Designing a minibinder against a bacterial nucleotidyltransferase

Target, a nucleotidyltransferase from the bacterial candidate phyla (possibly a single domain of it): MNLIDELFTVIDCLNRARINYAICGGIAVIIHGYPRLTKDIDIMILSEDRERVGESMKEIGYDISSGIIPFDVGKETERQVFRIIKIEGEDFLSLDFIMVSPFLEEVWQTREIQKLEKRNIVVVSREGLARMKRIAKRPQDIADLVNLGLEETDDS

Starting minibinder, 84 residues: RELSPDERALADSLASALERFAAATPDPERVGERYVDVALTFLPPHLSPAAQRRLLRDLYLERVRDIPDPREAARYVVRAMASL

Modelled complex:
Amino acid sequence: MNLIDELFTVIDCLNRARINYAICGGIAVIIHGYPRLTKDIDIMILSEDRERVGESMKEIGYDISSGIIPFDVGKETERQVFRIIKIEGEDFLSLDFIMVSPFLEEVWQTREIQKLEKRNIVVVSREGLARMKRIAKRPQDIADLVNLGLEETDDS
Amino acid sequence: RELSPDERALADSLASALERFAAATPDPERVGERYVDVALTFLPPHLSPAAQRRLLRDLYLERVRDIPDPREAARYVVRAMASL
């Protein structure tokens, strides 16, 4: 499966359903100017849209779901992820929907329209992307911050 | 033990993934690797490796109850657990 072709397939499906979204994660790193390999599609959505998103994604082959995965339960950074996969042959592609939480509200409100391959897409801002990666703190997230020039100099 | 509705839905999802991978290749080791890849994608990230294995076992046992042939059920277990 080609990741960018699948991204456009997902976005076209969301647009047909009139579901607001924002691209985040590794694809957002690429959009903001640091090309790197990524294996997953990460998209922010409103929690109220989760069921409609799940039904719409089945139409394009994303039909095996994790259910809701909670992160940082009990913390200010608490959030929920809805993960769906599409299987073709021996391969699969993971599609992560990150639901907007109070902590992520500013990231959602500052989402912006950019061009990707001559098409308009909605993506989190550079600042919004940095905020999401600072709470995730995986080695790839730290590397992305460095490569985009978004690392905090005051890490206290 | 009794699974919650969310855990039963997860078990059904993992069983569906296993069935699709098994249809794509006859090699049970490769099927097991893909199943584990999906399972690790889906499991709560805060669980210890031991807790993840216990949850996978419980999810699998729920699915196996619907496989009446004991030899087929045993084969299903081996494919699901080959890479754990």

The site on the target combines strand residues (Arg83, Ile85, Ile87, Asp91, Phe92 and Ser94) with loop residues (Asp63 to Ser66, Gly89 and Glu90). The starting binder meets it mainly through helices 1 and 2. All structures and binding outcomes here come from computation, and none is measured. Each mutant is made from, and compared with, the best design so far, called the parent sequence. Residues belong to the binder unless identified as the target's.

1. Q: What happens when Arg20Gln in helix 1 is combined with Arg30Gln, Val38Thr and Phe42Tyr in helix 2?

A: The mutant comes out far behind in the prediction. In the parent sequence, Arg20 and Arg30 form salt bridges with target Asp63 and Glu90, respectively. Val38 rests on target Ile85 and Phe92, while Phe42 lies between the target's Ile64 to Ser66 loop and its Arg83 and Ile85. The mutant has no reliable pose. Removing charges while adding hydroxyls to a hydrophobic patch could explain this, but no single edit can be blamed.

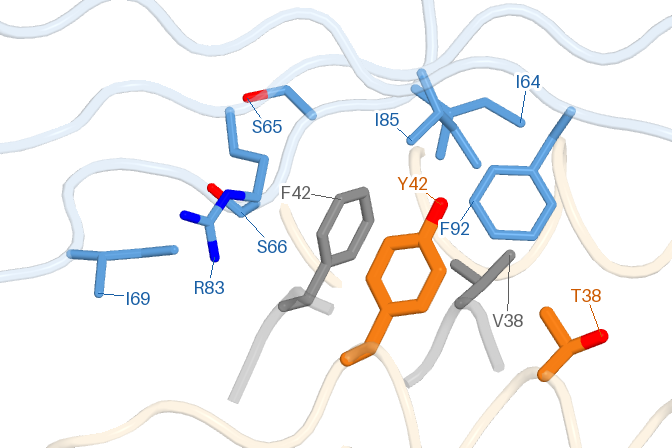
Phe42Tyr and Val38Thr are laid onto the parent sequence's pose near target Ile64, Arg83, Ile85 and Phe92, with old side chains gray, new ones orange and target residues blue. Here and below, any dashes link polar atoms that lie close in one sampled model; some don't hold up in repeat predictions, and the text doesn't count them.

2. Q: How does Phe21Val, in helix 1, fare?

A: It falls behind in the prediction. The Phe21 ring spans target Ile87, Glu90 and Phe92, whereas the valine mutant cannot be placed with confidence. Valine is hydrophobic too, but probably too short to cover this surface.

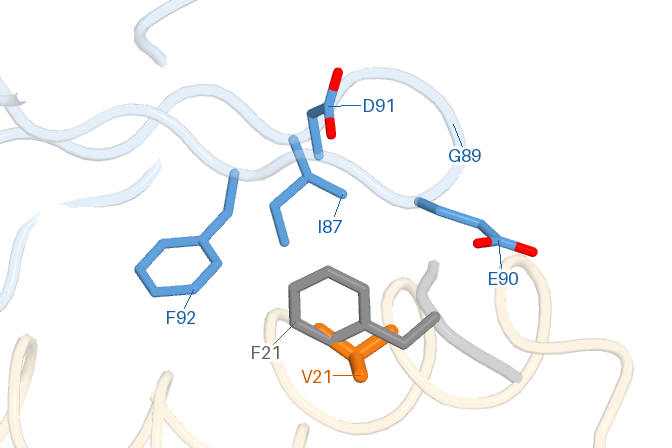
Phe21Val is shown with target Ile87, Glu90 and Phe92.

3. Q: What does Arg20Tyr, in helix 1, do?

A: The prediction is about level, and the parent sequence stays. Tyrosine replaces the salt bridge to target Asp63 with a hydrogen bond and still lies against target Ile64 and Ile87. Elsewhere, Pro45 loses touch with target Phe71. The positive charge appears dispensable when a side chain supplies both packing and a polar tip.

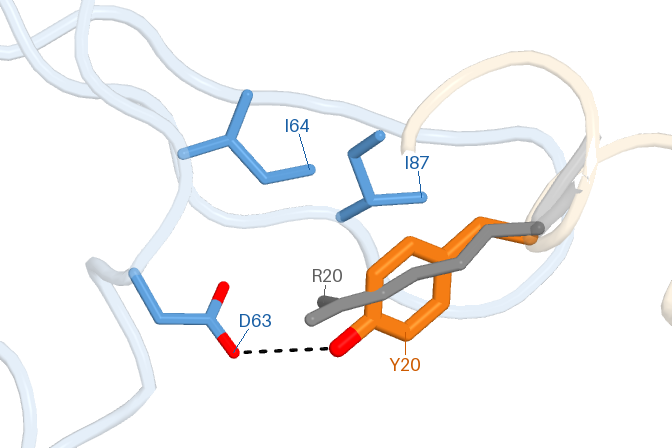
Arg20Tyr is shown with target Asp63, Ile64 and Ile87.

4. Q: What follows from Arg20Gln and Ala24Asp in helix 1, together with Arg34Ile and Phe42Trp in helix 2?

A: The prediction puts this mutant far behind. Before the edits, Arg20 pairs with target Asp63, Ala24 sits against target Gly89, Arg34 grazes target Glu90 to Phe92, and Phe42 fits between the target's loop and strand. Afterward, no dependable arrangement emerges. Aspartate near the target's acidic Glu90 and an oversized tryptophan are plausible liabilities, though the edits cannot be separated.

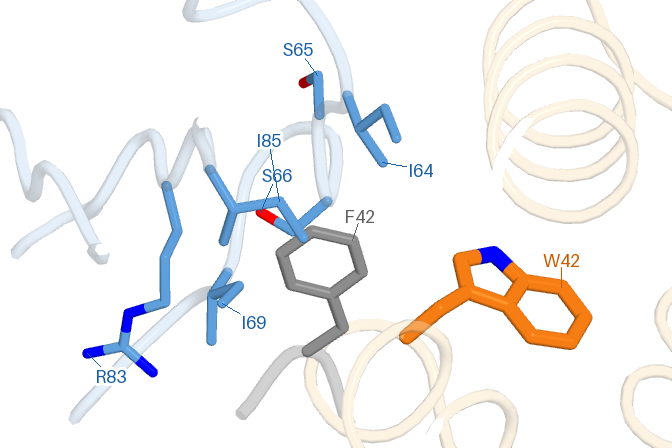
Phe42Trp is laid onto the parent sequence's pose near target Ile64, Ser66, Arg83 and Ile85.

5. Q: How does Ala24Leu, at the end of helix 1, compare?

A: It comes out far behind in the prediction. Alanine's methyl group nestles against target Gly89, where the absence of a side chain allows a close approach. With leucine, the binder's placement becomes uncertain, which suggests there is little spare room here.

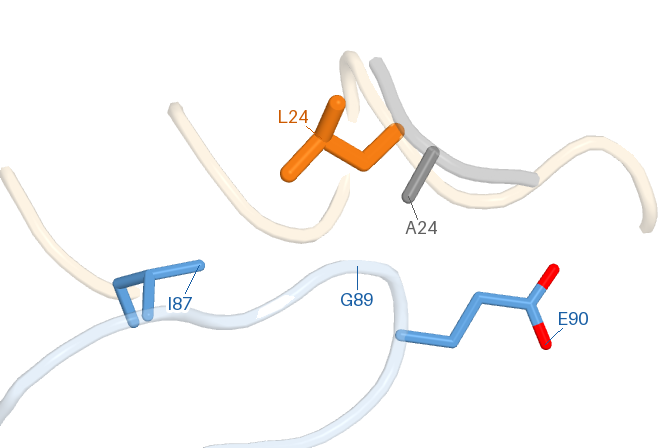
Ala24Leu is shown with target Ile87, Gly89 and Glu90.

6. Q: What is the effect of Ser13Ala, in helix 1?

A: This mutant comes out ahead in the prediction and becomes the parent sequence. Serine hydrogen-bonds to the backbone of target Ser65, while alanine instead rests against target Ser66. Alanine favors a helix and has no hydroxyl to strip of water, advantages that may outweigh the lost bond.

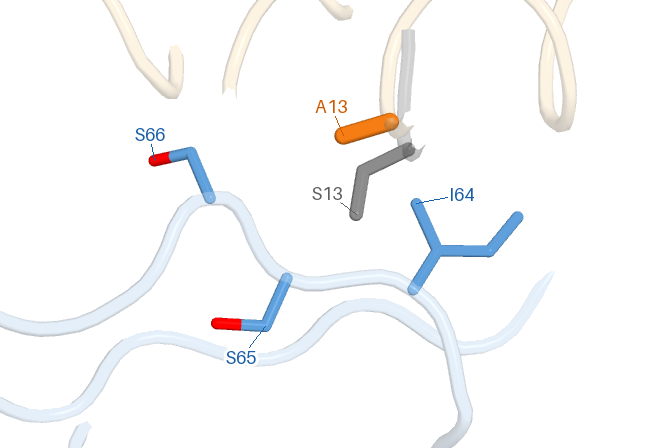
Ser13Ala is shown with target Ile64, Ser65 and Ser66.

7. Q: Where does Arg30Glu, in helix 2, leave the design?

A: Behind the parent sequence in the prediction. Arginine forms a salt bridge with target Glu90, and glutamate puts a negative charge beside that same carboxylate. Exchanging attraction for repulsion is the likely cost.

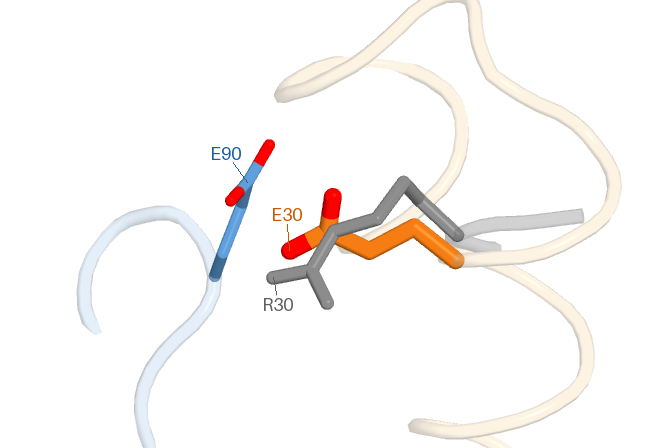
Arg30Glu is shown with target Glu90.

8. Q: What happens with Phe21Asn, in helix 1?

A: The mutant lands far behind in the prediction. Phe21 covers target Ile87 and Glu90 in the current parent sequence, and asparagine yields no trustworthy pose. Being both small and polar, it probably gives up even the hydrophobic character that valine retains.

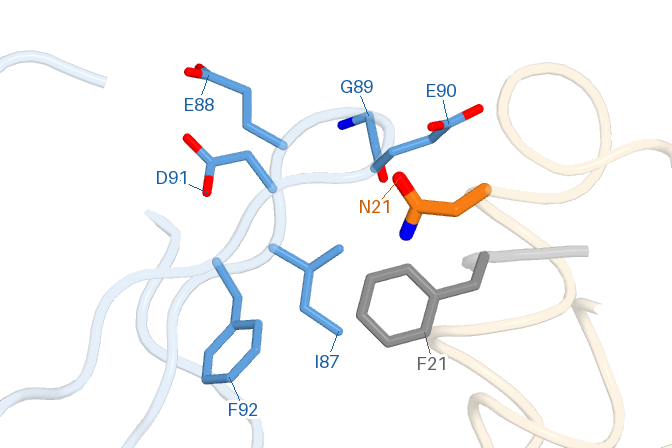
Phe21Asn is laid onto the parent sequence's pose near target Ile87, Glu90 and Phe92.

9. Q: How does Thr41Ala, in helix 2, fare?

A: In the prediction, it comes out behind. The hydrogen bond from this residue's backbone to target Arg83 survives, but threonine's packing against that arginine disappears. Phe21 regains contact with target Phe92, apparently without making up the difference. The threonine side chain thus seems to contribute in its own right.

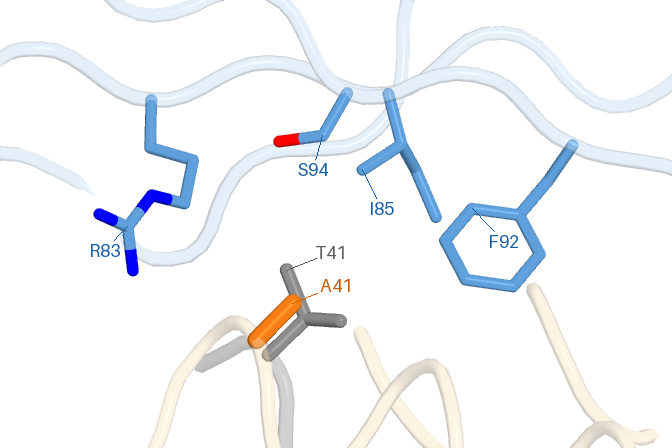
Thr41Ala is shown with target Arg83, Ile85, Phe92 and Ser94.

10. Q: What does Phe21Ile, in helix 1, do?

A: It puts the design behind in the prediction. Isoleucine keeps the contact with target Ile87 but no longer reaches target Glu90, although Arg34 gains a hydrogen bond to that glutamate's backbone. Taken with valine and asparagine, this suggests that the ring's breadth matters along with its hydrophobicity.

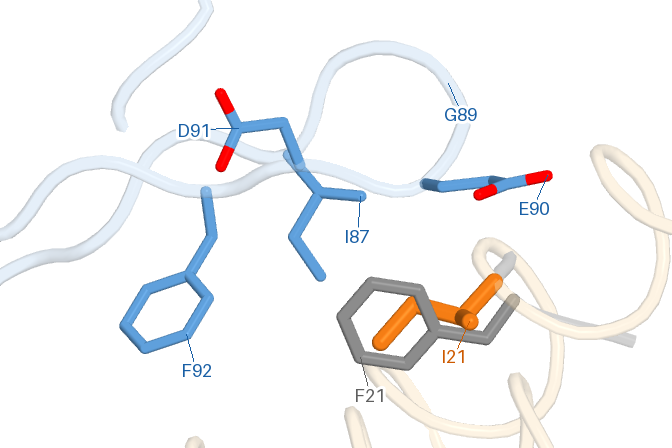
Phe21Ile is shown with target Ile87, Glu90 and Phe92.

11. Q: How does Asp66Gly, in helix 3, compare?

A: The prediction places it ahead, and it is carried forward alongside Ser13Ala. Neither aspartate nor glycine here makes lasting contact with the target. Elsewhere, Phe21 picks up target Phe92, Arg34 hydrogen-bonds to the backbone of target Glu90, and Pro45 leaves target Ile69 and Phe71. The binder may be seated a little differently, but no direct contact explains the gain.

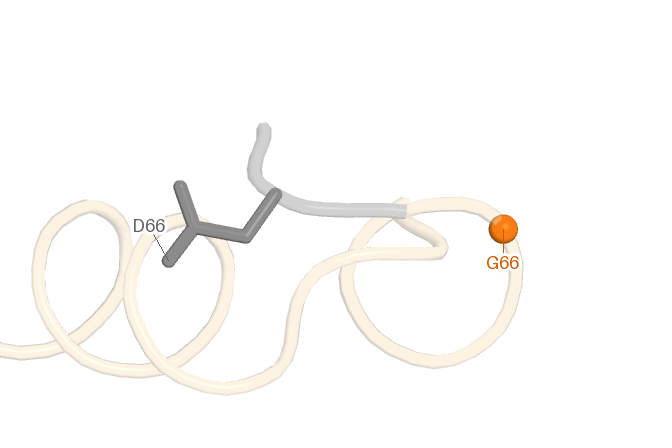
Asp66Gly is shown with the old binder laid onto the new pose and no target residue close enough to draw.

12. Q: What results from Ala17Tyr and Phe21Tyr in helix 1, plus Val38Ile and Phe42Lys in helix 2?

A: This combination comes out far behind in the prediction. In the parent sequence, Ala17 only brushes target Ile64 and Ile87, while Phe21, Val38 and Phe42 together cover the target's Ile64, Ile85, Ile87 and Phe92. The mutant finds no convincing placement. Added bulk may crowd the interface, and lysine would bring positive charge near target Arg83, but each edit's share is unknown.

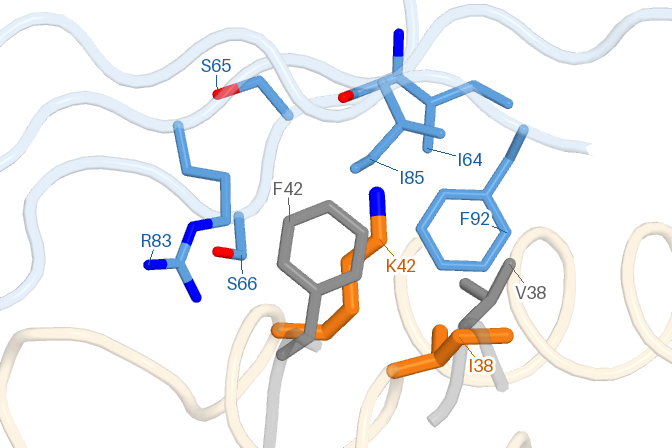
Phe42Lys and Val38Ile are shown with target Ile64, Arg83, Ile85 and Phe92.

13. Q: What is the effect of Phe42Leu, in helix 2?

A: The mutant falls behind in the prediction. Leucine holds on to target Arg83 and Ile85 but gives up the ring's contacts with target Ile64, Ser65 and Ser66. Ala13 and Ser16 also lose that loop, Thr41 shifts its packing from target Arg83 to Ile85, and Pro45 returns to target Ile69 and Phe71. Reduced coverage of the loop may be the cost in this particular sequence.

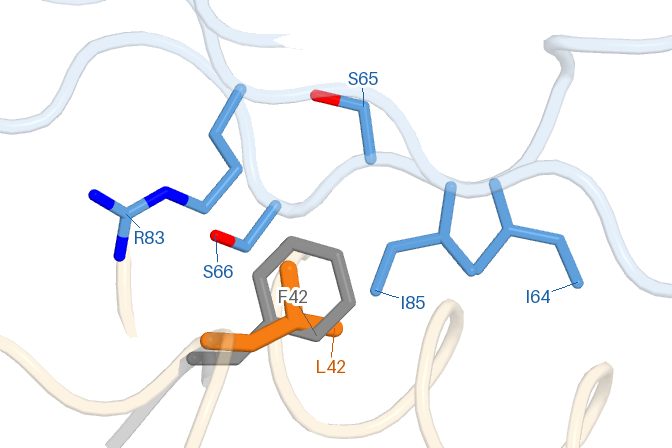
Phe42Leu is shown with target Ile64, Ser65, Ser66, Arg83 and Ile85.

14. Q: What happens when Glu33Arg and Phe42Leu in helix 2 are combined with Ser4Thr and Leu84Ile in the terminal loops?

A: The mutant comes out ahead in the prediction, and all four edits enter the parent sequence. Positions 4, 33 and 84 have no persistent target contact before or after. Of the ring's former partners, Leu42 keeps only target Ile85. Ala13 also leaves target Ser66, Val38 leaves target Ile85, and Thr25 loses a hydrogen bond to target Glu90. These contacts do not explain the gain. Since Phe42Leu alone falls behind the same parent sequence, the accompanying edits evidently matter. Glu33Arg might complement the target's acidic Glu90 and Asp91 from a distance, but no mutant isolates it.

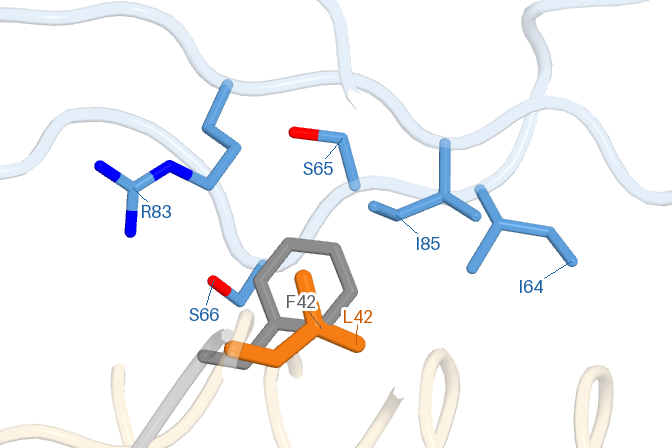
Phe42Leu in the combined mutant is shown with target Ile64, Ser66, Arg83 and Ile85.

15. Q: How does Leu18Phe, in helix 1, fare?

A: It ends up behind the new parent sequence in the prediction. Neither side chain engages the target steadily. Thr41 gains contact with target Phe92, and the Leu42 backbone hydrogen-bonds to target Ser66, so the contacts offer no clear cause. The larger ring may disturb the binder's own packing.

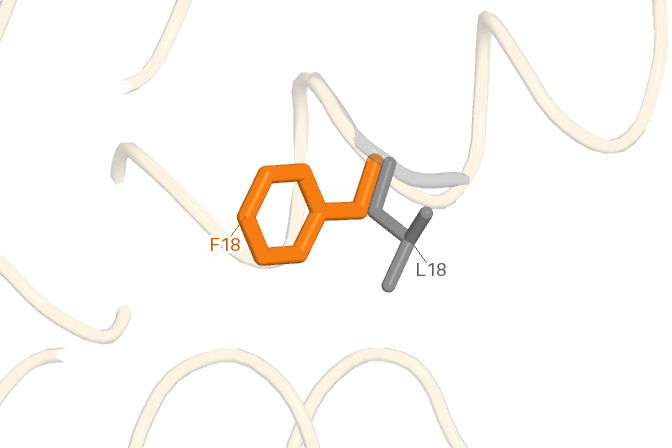
Leu18Phe is shown with no target residue close enough to draw.

16. Q: What does Ser16Val, in helix 1, do?

A: The prediction places it behind. Both serine and valine touch target Ile64, and Pro45 regains target Ile69 and Phe71. Valine might seem a natural partner for isoleucine, but its branching next to the backbone is unfavorable in a helix and may alter the fit.

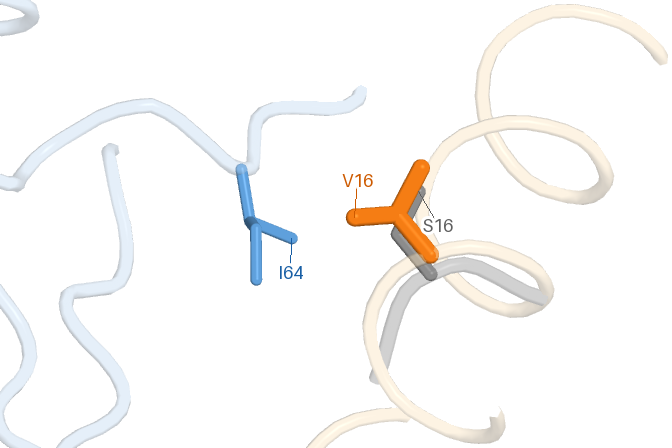
Ser16Val is shown with target Ile64.

17. Q: How does Glu72Pro, in helix 4, compare?

A: It comes out behind in the prediction. Position 72 has no sustained target contact with either residue, while Pro45 again settles on target Ile69 and Phe71. The contacts leave the result unexplained, though proline's rigid backbone could perturb the helix.

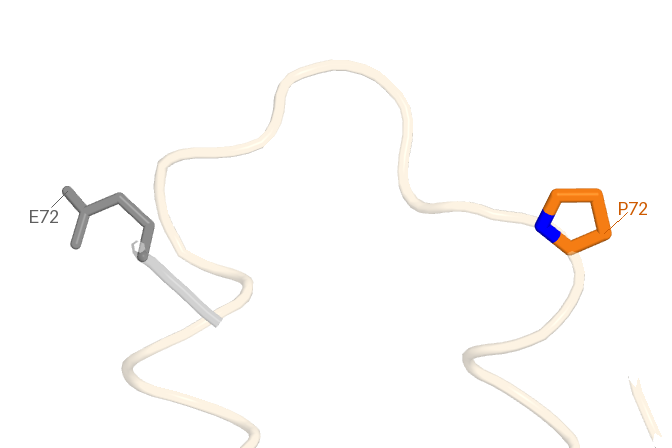
Glu72Pro is shown with the old binder laid onto the new pose and no target residue close enough to draw.

The best design overall is mutant 14: RELTPDERALADALASALERFAAATPDPERVGRRYVDVALTLLPPHLSPAAQRRLLRDLYLERVRGIPDPREAARYVVRAMASI

It carries Ser4Thr, Ser13Ala, Glu33Arg, Phe42Leu, Asp66Gly and Leu84Ile. It comes out far ahead of the starting design in the prediction, with a confidently modelled interface.

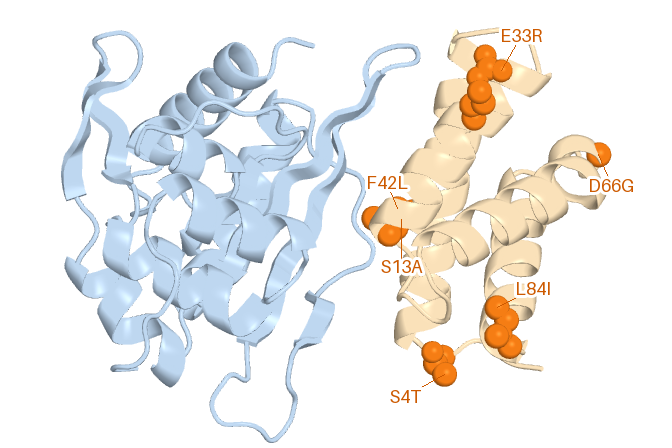
The whole final complex is shown with the target pale blue, the binder pale orange and the side chains that differ from the start as orange spheres.

Against this target, the predictions favor a hydrophobic center with charged partners at its rim. Phe21 covers target Ile87, Glu90 and Phe92, and is preferred over valine, isoleucine and especially asparagine. Asp37 and Val38 also lie against target Phe92, while Thr41 and Leu42 cover target Ile85. Threonine is favored over alanine at 41, although both make the backbone hydrogen bond to target Arg83. Position 42 suits phenylalanine, with leucine coming out ahead only alongside its companion edits.

At the rim, Arg20, Arg30 and Arg34 pair with target Asp63, Glu90 and Asp91, respectively, and tyrosine serves about equally well at 20. Small side chains are favored against the target's loops: alanine at 13 and 24, and serine at 16. Positions outside the interface matter too, with glycine preferred to aspartate at binder position 66. The predictions argue against bulk at 24, negative charge at 30, loss of the ring at 21, valine at 16, phenylalanine at 18 and proline at 72. Every mutant that changes several interface residues at once comes out far behind.